The target is an SRPBCC family protein from Alphaproteobacteria.

Target sequence: MTTIQKTVRINADIDSVWAKISDTAGISNLIGFLASSVQNGDTRTCTLDQGGELVEKIISVDPKLKRVMYSITKSPLNMEFHAASMQVNETENGSELVWTVDLLPPESVEHMEPMLAGACADMETTLAS

Starting nanobody, numbered sequentially along the chain: QVQLVETGGGLVQPGGSLKLSCAASGSDFGLYIYGWYRQAPGKQRELVATMFGGIPKISEDSVKGRFTISRDNAKNTVYLQMNSLKPEDTAVYYCNAVPITRSKEQYWGQGTQVTVSS

All structures and binding effects here are computed predictions, and none comes from an experiment.

What does lysine in place of Arg102, in the binder's CDR3, do?

Prediction: It is expected to make little difference. Arg102 rests against the target's helical Asp122 and Thr126 and makes a backbone hydrogen bond to Asp122. Lysine, also long and positive, may do similar work, though the mutant's pose is uncertain. The starting nanobody remains the working design.

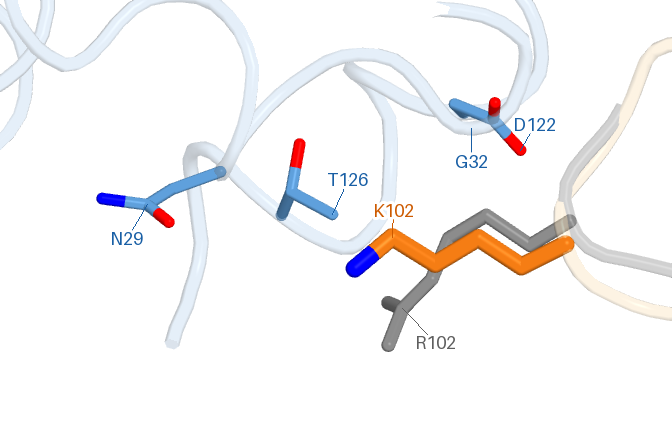
Lysine (orange) in place of binder Arg102 (gray), with target Asn29, Gly32, Asp122 and Thr126 (blue). In every panel, a dashed line is a polar contact in that particular model; a bond that most other predictions lack is treated as absent in the text.

How does valine in place of Leu31, in the binder's CDR1, fare?

Prediction: No real change is expected, and leucine stays. It only grazes target Ala117, so a shorter side chain may have little to lose. The mutant cannot be placed reliably enough to confirm this.

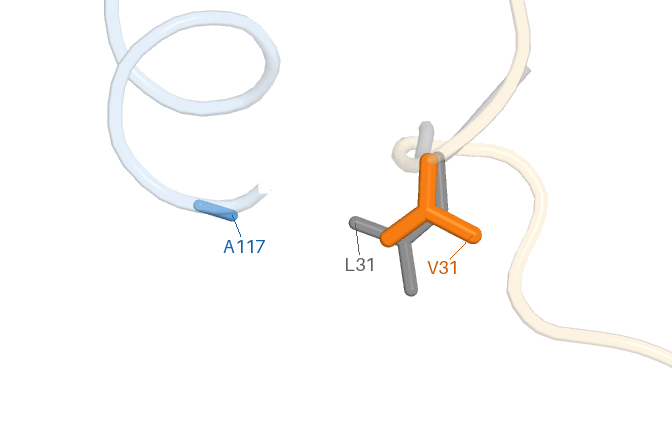
Valine in place of binder Leu31, with target Ala117.

What about lysine in place of Gly54, in the binder's CDR2?

Prediction: This mutation is expected to hurt and is dropped. Gly54 lightly brushes target Leu77 and His111. A long, charged side chain may be unwelcome beside that partly nonpolar surface, but there is no dependable mutant pose to check.

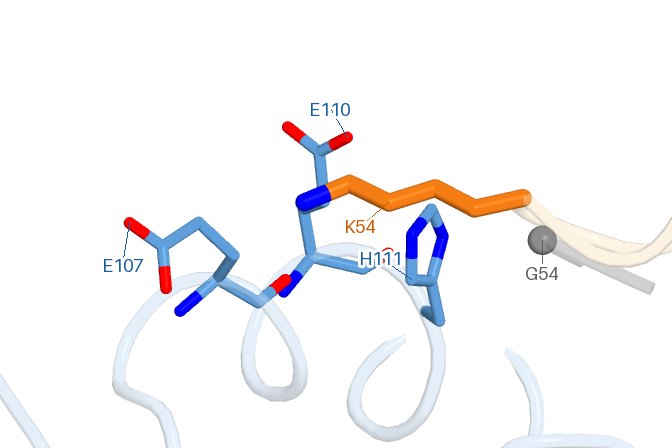
Lysine in place of binder Gly54, overlaid on the earlier design's pose, with target Glu107, Glu110 and His111.

What happens with arginine in place of Val98, in the binder's CDR3?

Prediction: It is expected to help greatly, and this mutant becomes the working design. Valine has no steady partner, whereas arginine forms a salt bridge with Asp49 in a target loop. Binder Leu31, Thr50 and Phe52 also gain packing on target Pro114, Gln50 and Met115, respectively. Binder Lys104 gives up its own bridge to Asp49, and binder Ile100 leaves target Gly118. Position 98 therefore seems the better place from which to meet this negative charge.

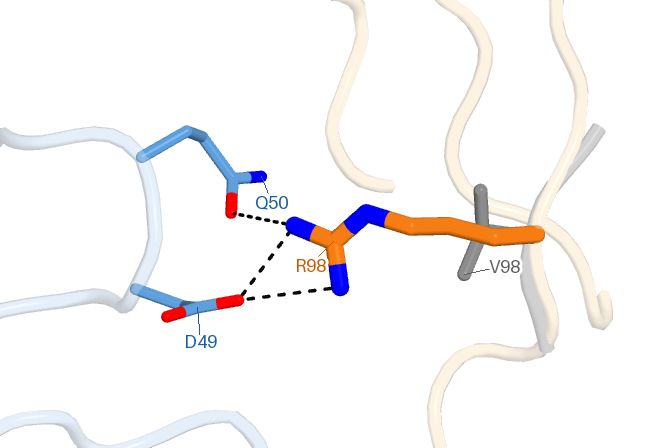
Arginine in place of binder Val98, with target Asp49 and Gln50.

How does the binder respond to threonine in place of Gly54?

Prediction: Binding is expected to stay about level, so glycine remains. In the working design, Gly54 makes a backbone hydrogen bond to target His111. Threonine also hydrogen-bonds to that histidine and packs against it, but the added contact brings no clear gain.

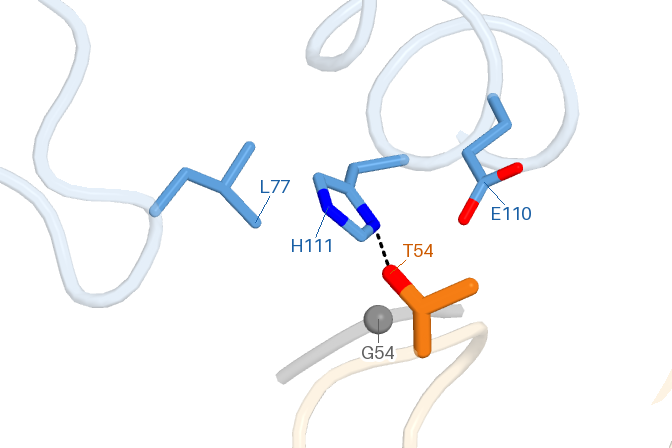
Threonine in place of binder Gly54, with target Leu77, Glu110 and His111.

What follows from glycine in place of the binder's Arg102?

Prediction: The mutation is expected to hurt badly, and arginine stays. Arg102 now lies against target Gly32 as well as Asp122 and Thr126, keeping its backbone hydrogen bond. The mutant's placement is unresolved, but glycine has no side chain to pack with and may loosen CDR3, which could explain why it fares worse than lysine.

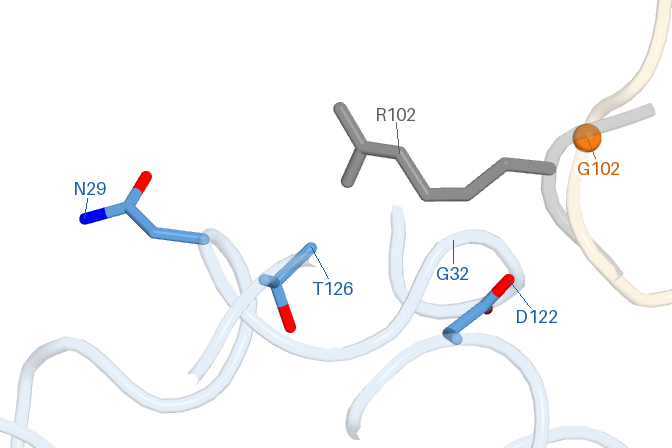
Glycine in place of binder Arg102, with target Asn29, Gly32, Asp122 and Thr126.

And asparagine in place of the binder's Arg98?

Prediction: Expected to hurt severely, this mutation is set aside. Asparagine is shorter and neutral, so it cannot reproduce the salt bridge to target Asp49. That is the likely cost, although the mutant has no trustworthy pose.

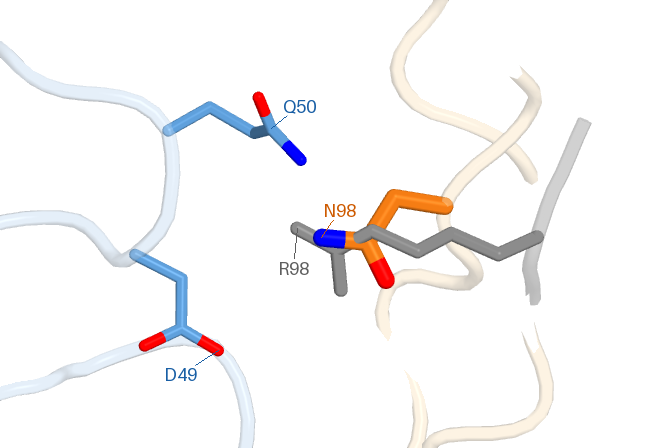
Asparagine in place of binder Arg98, with target Asp49 and Gln50.

What if the binder has tyrosine in place of Thr50, in CDR2, and isoleucine in place of Arg98?

Prediction: Together they are expected to hurt greatly, and neither is kept. Thr50 leans on target Gln50 and Arg98 pairs with target Asp49, while their replacements cannot be positioned with confidence. Losing the charge could account for the result, so tyrosine's own effect is unknown.

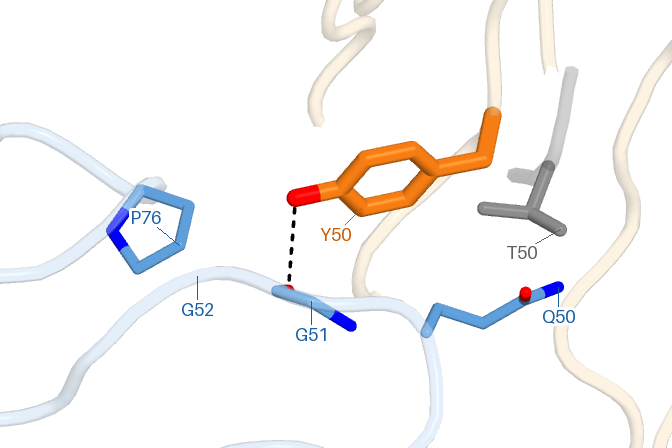
Tyrosine in place of binder Thr50, with target Gln50, Gly51, Gly52 and Pro76.

What does isoleucine in place of the binder's Gly54 do?

Prediction: It is expected to help, and it joins the working design. Glycine's backbone hydrogen bond to target His111 gives way to packing against both His111 and target Leu77. With lysine unfavorable and threonine neutral, this spot appears to prefer a nonpolar side chain able to span the two.

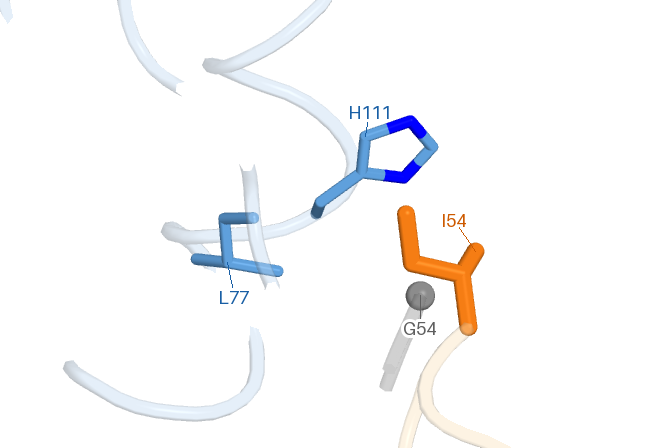
Isoleucine in place of binder Gly54, with target Leu77 and His111.

How does glutamine in place of Phe52, in the binder's CDR2, fare?

Prediction: This one is expected to hurt a great deal, so phenylalanine is retained. Its ring nestles against the target's hydrophobic Phe33, Leu48 and Met115. Glutamine contacts only target Gln50, suggesting that a polar amide is a poor substitute in this greasy patch.

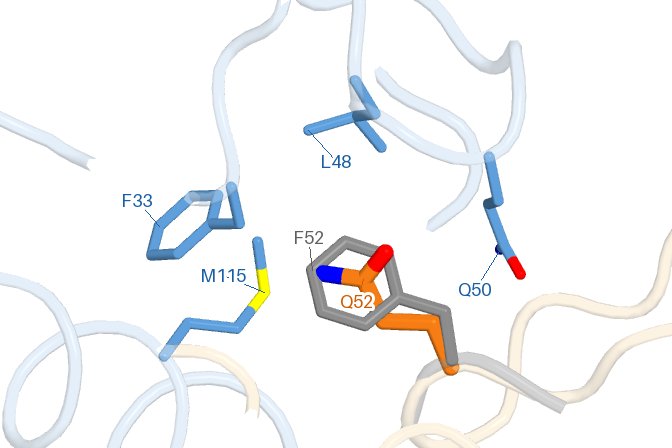
Glutamine in place of binder Phe52, with target Phe33, Leu48, Gln50 and Met115.

What about arginine in place of Lys57, in the binder's CDR2?

Prediction: The effect is expected to be negligible, and lysine stays. Both side chains hydrogen-bond to the backbone of target Gln50, which may be why they are interchangeable. Packing shifts from target Gln50 to Gly51, and binder Ile100 loses touch with target Met115, at no evident net cost.

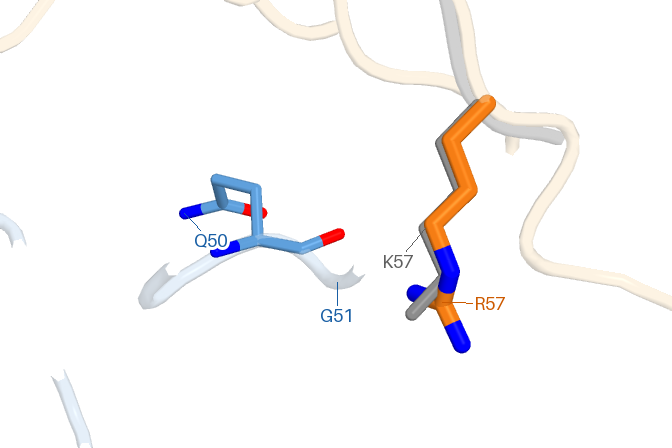
Arginine in place of binder Lys57, with target Gln50 and Gly51.

And leucine in place of the binder's Lys57?

Prediction: Leucine is expected to hurt and is not adopted. It sits against target Gly51, but its side chain cannot donate the hydrogen bond that lysine and arginine give to the backbone of target Gln50. That loss seems to outweigh new packing between binder Ile100 and target Phe33.

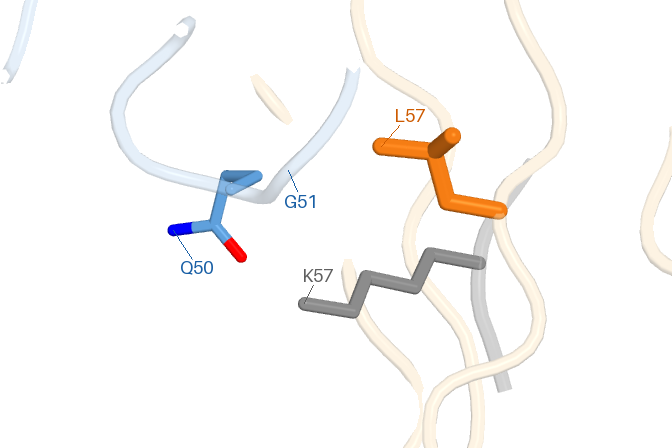
Leucine in place of binder Lys57, with target Gln50 and Gly51.

What happens with glutamine in place of Ile33, in the binder's CDR1?

Prediction: It is expected to hurt sharply, leaving the working design unchanged. Isoleucine only skims target Asp49 and Gln50, and glutamine adds a hydrogen bond to Gln50. However, binder Leu31 comes away from target Pro114, and binder Ile100 from target Met115. Ile33 may help seat the binder's loops in a way that the new bond cannot replace.

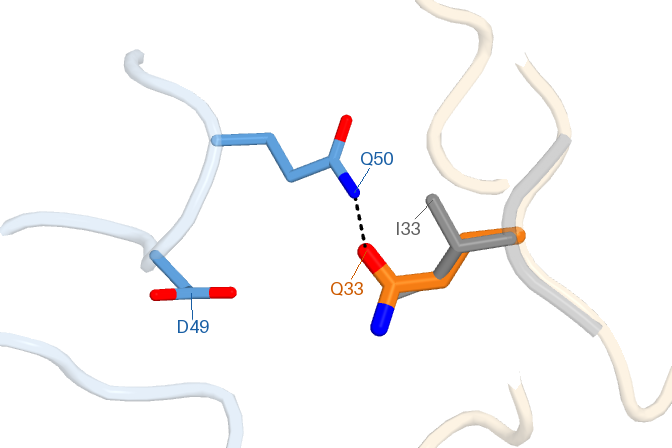
Glutamine in place of binder Ile33, with target Asp49 and Gln50.

What follows from arginine in place of Ile55, in the binder's CDR2?

Prediction: The mutation is expected to hurt greatly and is discarded. Ile55 presses against Pro76 and Leu77 in a target loop. A bulky, charged group probably suits these nonpolar residues poorly, though how the mutant sits remains unclear.

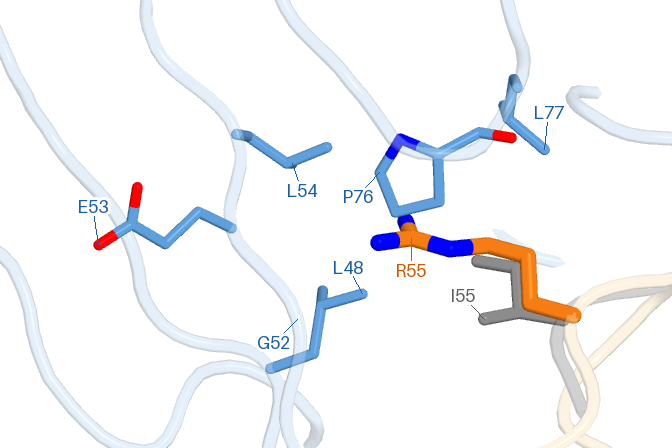
Arginine in place of binder Ile55, overlaid on the earlier design's pose, with target residues including Leu48, Pro76 and Leu77.

What if the binder has isoleucine in place of Leu31 and valine in place of Ile33?

Prediction: The pair is expected to hurt, and neither is carried forward. Position 31 loses its contact with target Pro114 and finds no steady alternative, while position 33 goes from a glancing touch to packing on target Gln50. The lost proline contact is a plausible cause, but the two effects cannot be separated.

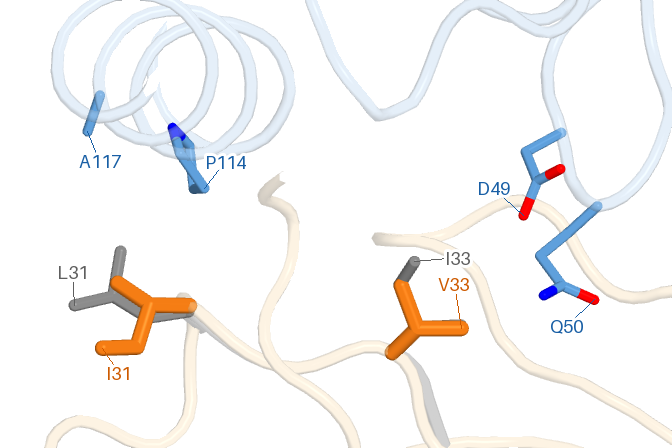
Isoleucine in place of binder Leu31 and valine in place of Ile33, with target Asp49, Gln50, Pro114 and Ala117.

What if the binder has methionine in place of Leu31 and leucine in place of Gly53, in CDR2?

Prediction: These mutations are expected to help, and both enter the working design. Methionine keeps leucine's contact with target Pro114 and also reaches target Ala117. Where Gly53 has no consistent partner, Leu53 lies against target Pro114 and Met115, although binder Phe52 and Ile100 both let go of Met115. Broader nonpolar coverage of this helix may explain the gain, but neither mutation can be credited alone.

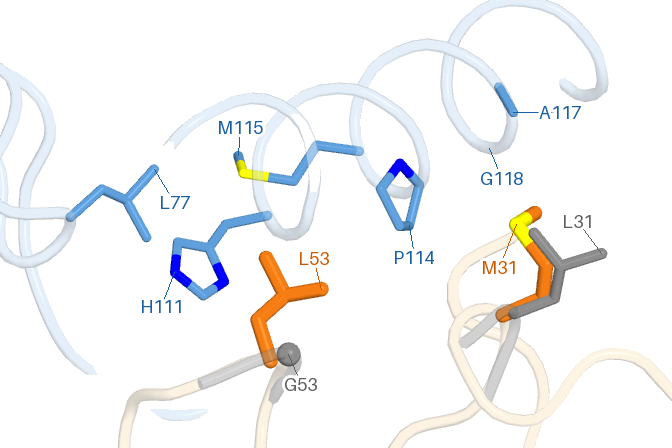
Methionine in place of binder Leu31 and leucine in place of Gly53, with target residues including Pro114, Met115 and Ala117.

The best design overall carries Met31, Leu53, Ile54 and Arg98. It is predicted to bind far better than the starting nanobody, with a confidently modelled interface.

Final sequence: QVQLVETGGGLVQPGGSLKLSCAASGSDFGMYIYGWYRQAPGKQRELVATMFLIIPKISEDSVKGRFTISRDNAKNTVYLQMNSLKPEDTAVYYCNARPITRSKEQYWGQGTQVTVSS

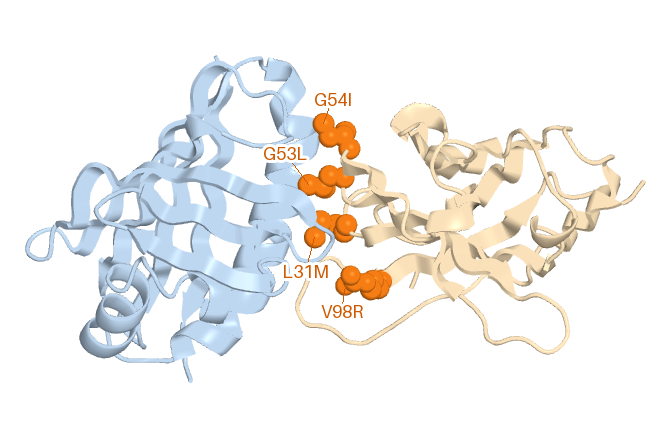
The whole final complex, with the target pale blue, the binder pale orange and the side chains that differ from the start as orange spheres.

What does this target want from a binder?

The predictions favor a nonpolar run in CDR2: aromatic Phe52 against target Phe33 and Leu48, Leu53 against target Pro114 and Met115, Ile54 against target Leu77 and His111, and Ile55 against target Pro76 and Leu77. Binder Met31 and Ile100 extend this cover along the target's helix around Pro114, though Met31 and Leu53 are supported only as a pair.

Around that core, they favor arginine at binder position 98 to pair with target Asp49, and a long side chain, arginine or lysine, at 102, near target Asp122 and Thr126. At binder position 57, a hydrogen-bond donor is preferred to leucine, although that residue is not among the final design's contacts. Framework Asn73 of the binder hydrogen-bonds to target Glu110, but its importance is untested.

In the binder, the predictions argue against removing the charge at 98, glycine at 102, lysine at 54, arginine at 55, and glutamine at 52 or 33, even though at 33 it adds a hydrogen bond.